Mutations in an antibody Fv modelled against an Mrr-like N-terminal domain

The site on the target, a restriction system protein with an Mrr-like N-terminal domain from Rhodobacterales, posed a problem of mixed chemistry. Its helices and loops set hydrophobic side chains beside acidic and basic ones, so a binder had to cover nonpolar surface without stranding charges. Nothing here was measured: the structures were modelled, and every effect on binding is a prediction drawn from them.

Target sequence: MIYREDQIRIEALIELSNSKSGTLTTTQLIELLEDRLAPNGKDAKIVDGRSDTYFSQKVRNLVSHRDQGLGLANQGLAIYNSEDESWTITEKGRNSIST

Starting Fv: VH: EVKLEESGAELVRPGASVTLSCAASGYTFTDEFMHWVKQPPVGGLEWIGTLYPKDDVTAYNQNFKGRATLTADKSSSTAYMELRSLTSEDSAVYYCTRLDYGGEGYTLFQNTYYWGQGTSVTVSS VL: DIQMTQSPSSLSASLGGKVTITCQSSQDIGRFVGWYQHKPGKGPRLLIHYTSFLAPDIPSRFSGSGSGRDYSFSISNLEPEDTATYYCLQDLGDTWTFGAGTKLELK

Predicted starting complex, target first:
């Protein structure tokens, strides 16, 4: 079970919306998403020469890709704070995933 | 504009193998999943498998595992599906498909799938 | 593999009416559900993805909802071109499972 970045973006918004503050660090997002999405296969493998998985690297890539294309910041769905290494969901982000 | 060009119709005997191709253009071939789907003349759509060309990762429907093989040639942007040990139950139209985000100005939540035209396979004695 | 149980297998309905089709998954698949229309001689067409989001250019008379294991899809204000077979699809990660399909005919 491997995931696309767009699937991870939507699932990250759900975790942010479910959090008390609307704010999670990238590390907290990785832990919550790994627990719920249970990636396996290549996504569960350690990246050569690193201490994190291909899946965790995809979650970290949400940060580097945030300001372009369908990135969460570019879409106005969440704001990244580089000092805290954290994401905060916006009201637009909450509305985009509400049922 | 995204294009998926599938190979031409096939007439084959039971027990043979067939390899279908899906030539992609208008996007970066390696960046998205490519799915293969069977449409039998009677019955419903059936997923065969998924290939992620960037990482050469595959997933298969258990009904096709051991009989189907998904590959890609990155230099020609072409995906292939080999189906082995054909029976009359394999007579169907076979599609390749991939995600398309609907174009410039669309949101994360506005996507669709682009489908090839389909390849007809007839297994007949 | 994840199973998708779709019902009913066929429907007959009147123009201008409404129909609802359901799917039940064998496990919790969150919002990873799409709905497809398929007509003879054409490729499948995505209508709804991620449980409830309309695909581009799909009219709002199509709708979807659900969570956990139970999902539904509705067509309101039925038109003659809605005669087709409809499929639910689970698309969790890189795997797919289609439901068995629902044949819709209009009178």
């Amino acid at each position: 079970m491997i995931y696309r970045e767009d699937q991870i973006r939507i699932e990250a918004l759900i975790e942010l919306s479910n959090s008390k503050s609307g704010t999670l660090t990238t590390t907290q997002l990785i832990e919550l998403l790994e627990d719920r999405l249970a990636p396996n296969g290549k996504d569960a493998k350690i990246v050569d020469g690193r201490s994190d998985t291909y899946f965790s690297q995809k979650v970290r890539n949400l940060v580097s890709h945030r300001d372009q294309g369908l990135g969460l910041a570019n879409q106005g769905l969440a704001i990244y704070n580089s000092e805290d290494e954290s994401w905060t969901i916006t009201e637009k982000g909450r509305n985009s995933i509400s049922t | 504009e995204v294009k998926l060009e599938e190979s031409g119709a096939e007439l084959v005997r039971p027990g043979a193998s067939v390899t279908l191709s899906c030539a992609a253009s208008g996007y970066t071939f390696t960046d998205e999943f490519m799915h293969w789907v069977k449409q039998p003349p009677v019955g419903g759509l059936e997923w065969i498998g998924t290939l992620y060309p960037k990482d050469d990762v595959t997933a298969y429907n258990q009904n096709f595992k051991g009989r189907a093989t998904l590959t890609a040639d990155k230099s020609s942007s072409t995906a292939y599906m080999e189906l082995r040990s054909l029976t009359s139950e394999d007579s169907a139209v076979y599609y390749c498909t991939r995600l398309d985000y609907g174009g410039e100005g669309y949101t994360l939540f506005q996507n669709t799938y682009y489908w090839g035209q389909g390849t007809s396979v007839t297994v007949s004695s | 593999d994840i199973q998708m149980t779709q019902s009913p297998s066929s429907l007959s309905a009147s123009l201008g009416g409404k129909v609802t089709i359901t799917c039940q998954s064998s496990q919790d698949i969150g919002r990873f559900v799409g709905w497809y229309q398929h007509k003879p001689g054409k490729g499948p067409r995505l209508l709804i993805h991620y449980t409830s989001f309309l695909a581009p250019d799909i009219p709002s008379r199509f709708s979807g909802s659900g969570s956990g294991r139970d999902y539904s899809f509705s067509i309101s204000n039925l038109e003659p071109e809605d005669t087709a077979t409809y499929y639910c699809l689970q698309d969790l990660g890189d795997t797919w499972t289609f439901g068995a399909g629902t044949k819709l005919e209009l009178k």

Residues were numbered sequentially along each chain, not by an antibody scheme. Each variant was built on and compared with the parent sequence, the best design up to that point.

The first variant combined heavy-chain Y106K with light-chain S52D+L92K. Y106 had grazed target L70 and Q75, S52 had no steady contact, and L92 had rested on target M1 and Y3. Binding probably improved, and all three mutations were carried forward. K92 kept both contacts, presumably through its aliphatic stem, while K106 brushed Q75 and D52 brushed target T99. These small differences did not explain the gain.

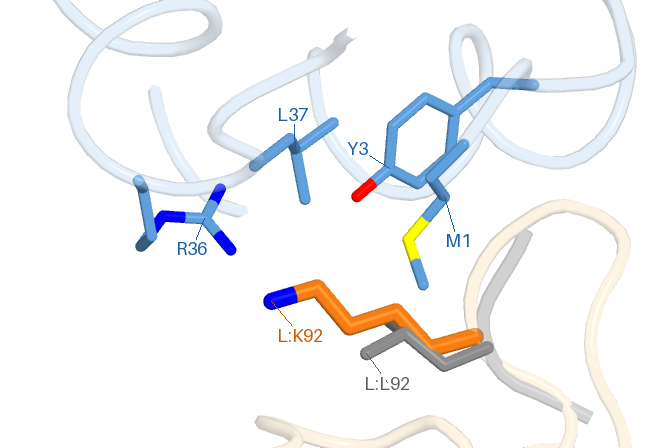
Light-chain L92K beside target M1, Y3, R36 and L37, with the old side chain in gray, the new one in orange and target residues in blue. The close-ups each come from a single predicted structure, whose polar contacts are dashed; only those that persist from model to model count as bonds in the text.

Light-chain F32Y+G93Y+T95D altered a ring lying against target Q7, E11 and L37, a glycine whose backbone hydrogen-bonded to Q7, and a threonine skimming target M1. Binding was expected to decrease sharply relative to the parent. No reliable complex was obtained, so new contacts could not be read. Added bulk near Q7 may have crowded the interface.

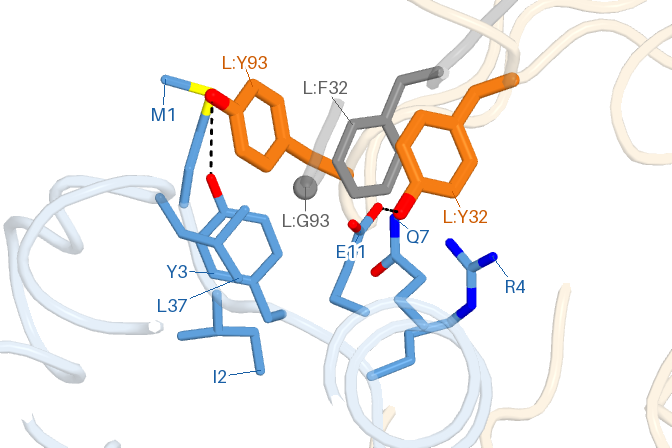
Light-chain G93Y+F32Y near target Y3, Q7, E11 and L37.

In heavy-chain Y52T+L108M+F109V, the original residues had covered target I2 (Y52), R9 and I10 (L108), and I10, L77, S96 and I97 (F109). In the model, this mutant looked like a step backward. M108 reached further, to target L13, L72 and L77, and its backbone bonded to Q75, but T52 only grazed I2 and V109 only S96. Shrinking both aromatics probably cost more buried surface than methionine recovered.

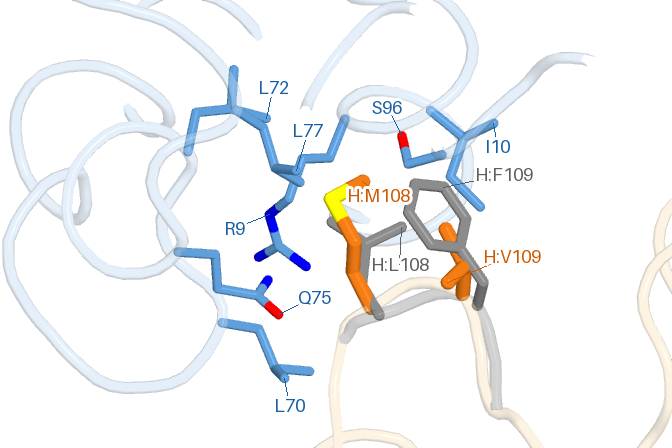
Heavy-chain L108M+F109V among target R9, I10, L72, L77 and S96.

Heavy-chain Y113F was paired with light-chain F32Y+D94S. Y113 had brushed target R4, F32 had contacted Q7, E11 and L37, and D94 had lain against target I2, hydrogen-bonding to its backbone. In silico, affinity fell steeply, and the binding mode was uncertain. The recurrence of F32Y suggested poor tolerance of the added hydroxyl, although weakening the hold on I2 could also have been responsible.

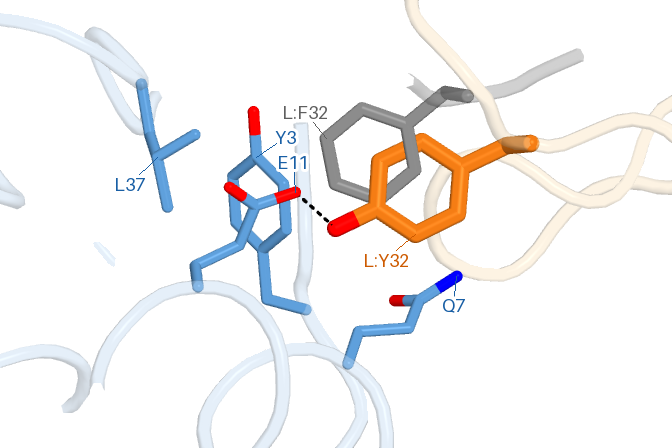
Light-chain F32Y with target Y3, Q7, E11 and L37.

Heavy-chain T107P+L108F and light-chain K92Q replaced residues that had, respectively, skimmed target L70 and Q75, leaned on R9 and I10, and covered M1 and Y3. Predicted affinity stood far below that of the parent, with no dependable placement of the Fv. Proline restricts the backbone and phenylalanine is bulkier than leucine, so the pair may have distorted CDR-H3.

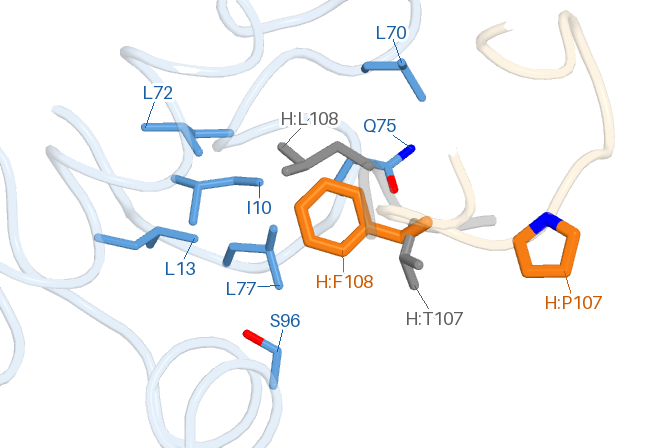
Heavy-chain L108F+T107P, overlaid on the parent's pose, near target I10, L13, L70 and Q75.

Another variant joined heavy-chain Y101F+F109I to light-chain D91S. Y101 had contacted target D6 and L70, F109 the patch around I10, L77 and I97, and the D91 backbone had bonded to Q7. Set against the parent, its computed binding was far inferior. The complex was too uncertain to interpret, but losing the ring at 109 was a plausible contributor, as with F109V.

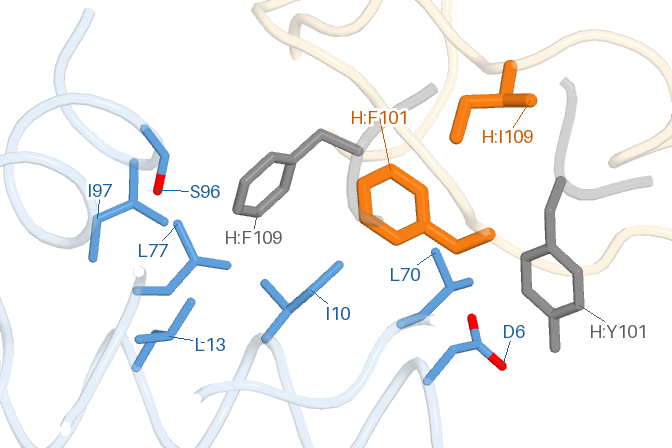
Heavy-chain F109I+Y101F, overlaid on the parent's pose, with target D6, I10, L70, L77 and I97.

Heavy-chain N111K changed a residue lightly touching target D6, and the accompanying light-chain D91R+G93W changed residues whose backbones bonded to target Q7. For this variant, binding probably deteriorated greatly, and no trustworthy pose emerged. Large side chains may have displaced the CDR-L3 backbone, while the added positive charge may have been unfavorable near target R4.

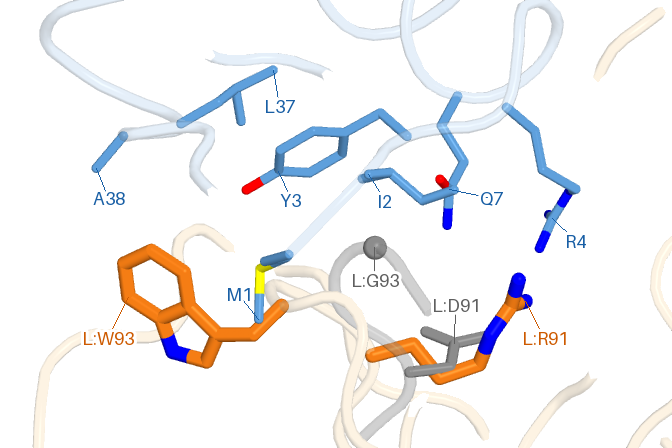
Light-chain G93W+D91R, overlaid on the parent's pose, near target M1, Y3, R4 and Q7.

Light-chain F32D+D52Q+F53D removed the ring over target Q7, E11 and L37 and altered residues at the fringe, D52 by target T99 and F53 by I10 and S96. Binding was expected to drop far below the parent's, and the model gave no credible arrangement. Aspartate at 32 would have surrendered nonpolar contact and brought a like charge toward E11.

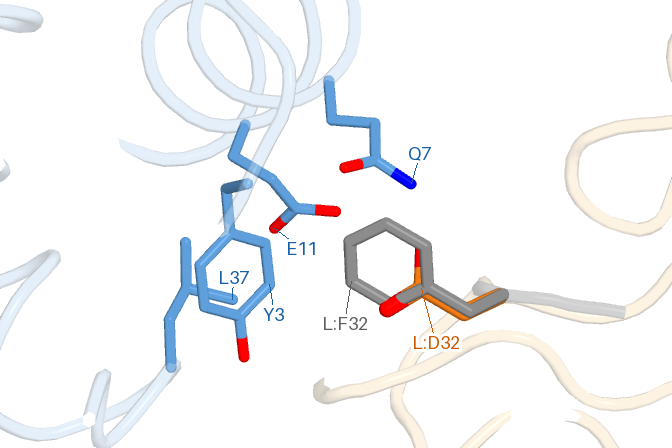
Light-chain F32D, overlaid on the parent's pose, beside target Q7, E11 and L37.

Heavy-chain Y101R was combined with light-chain F32R+Y50H. Y101 had met target D6 and L70, F32 had met Q7, E11 and L37, and Y50 had covered I10 and I14 while hydrogen-bonding to E11. Computationally, the mutant looked like a large setback and lacked a convincing pose. Arginines might have paired with D6 and E11, but charge apparently could not make up for the lost aromatic packing.

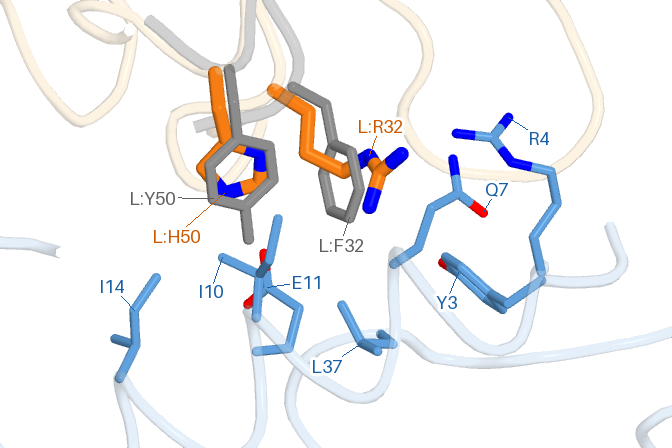
Light-chain F32R+Y50H, overlaid on the parent's pose, with target Q7, I10, E11 and I14.

Heavy-chain T107S accompanied light-chain G30L+A55S. T107 had grazed target L70 and Q75, and neither G30 nor A55 had engaged the target steadily. In silico, affinity rose, and this variant became the parent sequence. L30 settled against target R36 and L37, while S107 and S55 behaved like their predecessors. Light-chain Y50 gained packing against E11, and heavy-chain F109 lost I10. The leucine's new nonpolar contact was the likeliest cause, although it was not tested alone.

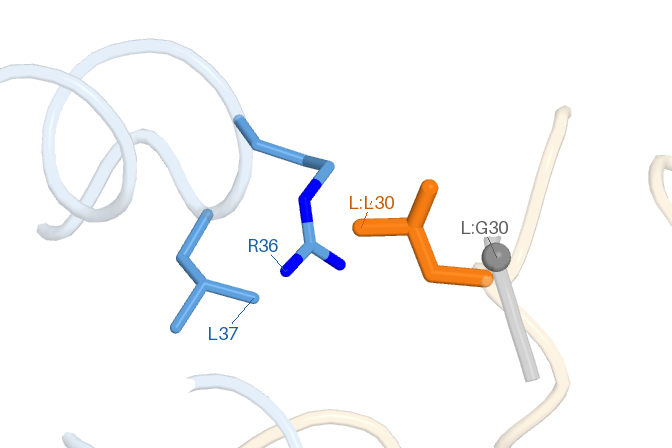
Light-chain G30L beside target R36 and L37.

Heavy-chain L99P and light-chain D52F+K92Q replaced residues that had, respectively, lain against target R4, brushed T99, and covered M1 and Y3. Predicted affinity stood far below the parent's. F52 packed against T99, and Q92 kept its contacts and added a hydrogen bond to Y3, but P99 left the target. R4 traded its hydrogen bond with heavy-chain Y113 for bonds with heavy-chain Y101 and the light-chain G93 backbone, and heavy-chain F109 lost target L13. Proline may have reshaped CDR-H3 enough to outweigh the gains.

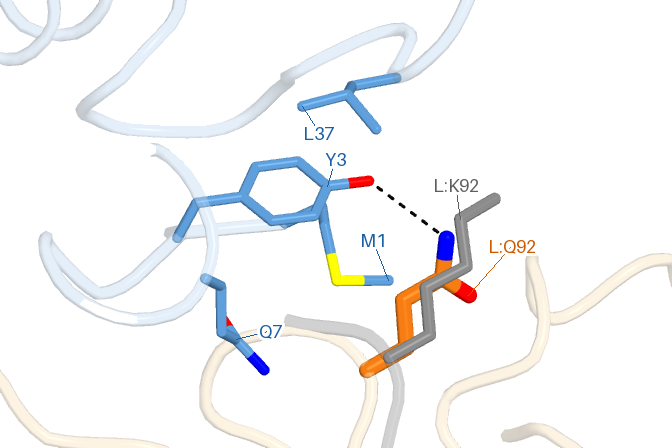
Light-chain K92Q with target M1, Y3, Q7 and L37.

In heavy-chain F33L+L108A with light-chain L30I, the outgoing residues had contacted target I2 and R4 (F33), D6, R9 and I10 (L108), and R36 and L37 (L30). Compared with the parent, modelled binding was much inferior. L33 retained only R4, I30 only L37, and A108 made just a backbone bond to target Q75. Heavy-chain F109 regained I10, light-chain F32 reached Y3 and light-chain D91 formed a salt bridge with R4, but these evidently did not offset the lost packing.

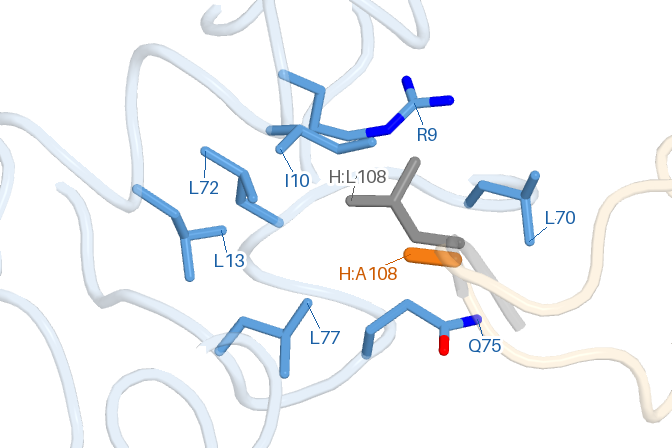
Heavy-chain L108A among target R9, I10, L13 and Q75.

Heavy-chain L99K+Y101W and light-chain F32T altered the leucine against target R4, the tyrosine bonded to D6 and resting on L70, and the ring over Q7 and E11. Binding probably weakened severely, and the Fv could not be placed reliably. Lysine may have repelled R4, and threonine was probably too small to replace the ring.

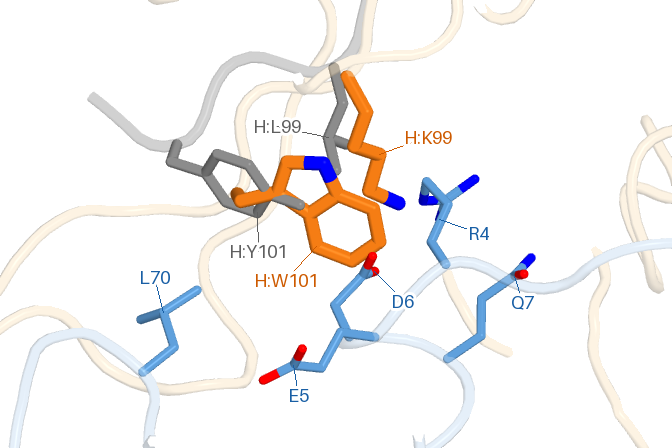
Heavy-chain Y101W+L99K, overlaid on the parent's pose, near target R4, D6 and L70.

Heavy-chain Y101L+S107F was tried with light-chain D52N. Y101 had bonded to target D6 and contacted L70, while S107 had skimmed L70 and Q75 and D52 had skimmed T99. Binding was expected to stay about level with the parent, which was retained. L101 packed against D6 and L70, F107 made no steady contact, and N52 still brushed T99. Heavy-chain L108 lost D6, and heavy-chain Y113 lost its bond to R4. The hydrogen bond from position 101 thus appeared dispensable in this combination.

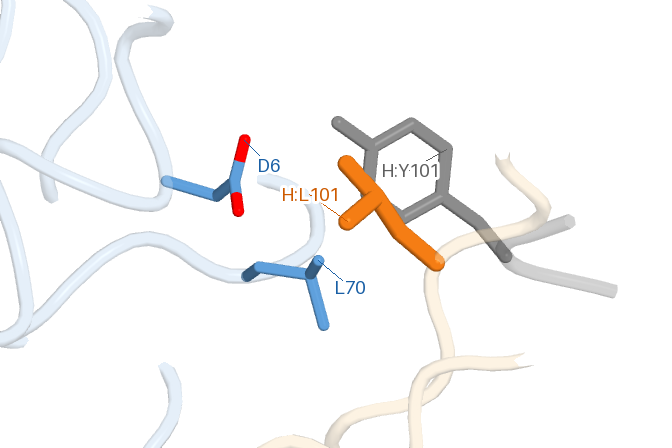
Heavy-chain Y101L with target D6 and L70.

Heavy-chain E32Q+D55S+S107G changed a glutamate grazing target R4, an aspartate salt-bridged to target K42, and the serine by L70 and Q75. This mutant looked like a major step backward in the model, with no settled pose. Removing acids near basic target residues plausibly weakened attraction, and glycine may have loosened CDR-H3.

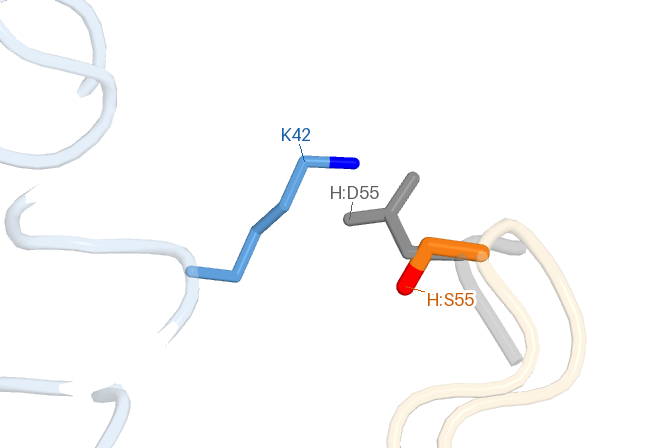
Heavy-chain D55S, overlaid on the parent's pose, beside target K42.

Heavy-chain L99I+S107A and light-chain K92Y involved the residues against target R4, near L70 and Q75, and over M1 and Y3, respectively. In silico, affinity dropped greatly, and the geometry remained uncertain. The parent's contacts offered no clear explanation, though branching at 99 or a ring at 92 may have fitted poorly.

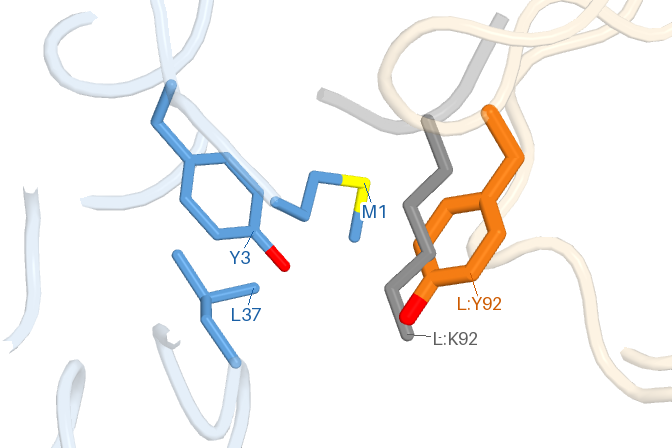
Light-chain K92Y, overlaid on the parent's pose, near target M1, Y3 and L37.

Heavy-chain L108I was combined with light-chain F32H+G93Y. L108 had covered target D6, R9 and I10, F32 had covered Q7 and E11, and the G93 backbone had bonded to Q7. Predicted affinity lay far below that of the parent. I108 contacted R9 and L77, H32 hydrogen-bonded to Q7 and E11, and Y93 lay against M1 and Y3 without the backbone bond. Heavy-chain Y52 lost I2, and heavy-chain L99 and Y113 lost R4, suggesting a shifted interface that new polar bonds could not rescue.

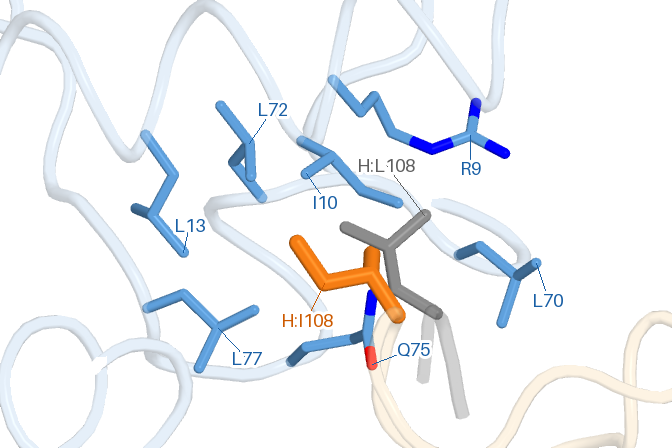
Heavy-chain L108I among target R9, I10, L13 and L77.

The best design carried heavy-chain Y106K+T107S and light-chain G30L+S52D+A55S+L92K. It was predicted to bind far better than the starting Fv, through a confidently modelled interface.

Final Fv: VH: EVKLEESGAELVRPGASVTLSCAASGYTFTDEFMHWVKQPPVGGLEWIGTLYPKDDVTAYNQNFKGRATLTADKSSSTAYMELRSLTSEDSAVYYCTRLDYGGEGKSLFQNTYYWGQGTSVTVSS VL: DIQMTQSPSSLSASLGGKVTITCQSSQDILRFVGWYQHKPGKGPRLLIHYTDFLSPDIPSRFSGSGSGRDYSFSISNLEPEDTATYYCLQDKGDTWTFGAGTKLELK

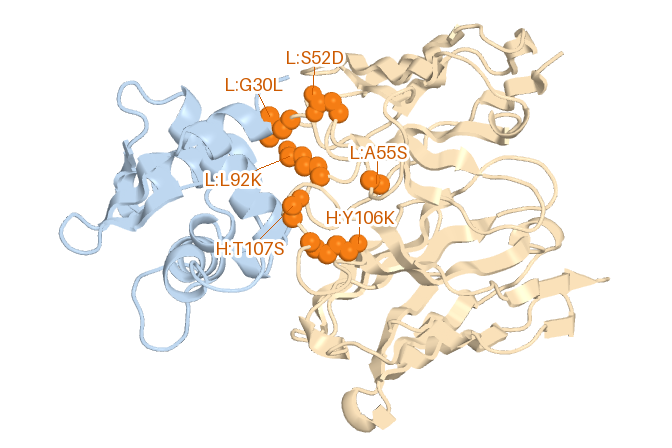
The final complex, with the target in pale blue, the Fv in pale orange and side chains differing from the start as orange spheres.

Because mutations came in groups, individual preferences remained inferences. The predictions favored nonpolar coverage by heavy-chain L108 over target D6, R9 and I10, heavy-chain F109 over L13, L77 and I97, and light-chain L30 over R36 and L37. They favored aromatics at light-chain F32 and Y50 around target E11 and at heavy-chain F33 and Y52 over target I2, with heavy-chain L99 against R4. The preferred polar anchors were acidic heavy-chain D55 opposite target K42 and light-chain D91, G93 and D94, whose backbones held target Q7 and I2. Heavy-chain 101 appeared to accept tyrosine or leucine, and light-chain 92 leucine or lysine. The predictions weighed against replacing light-chain F32 even with tyrosine, enlarging light-chain G93, reshaping heavy-chain L99, L108 or F109, and trading established packing for extra charges or hydrogen bonds.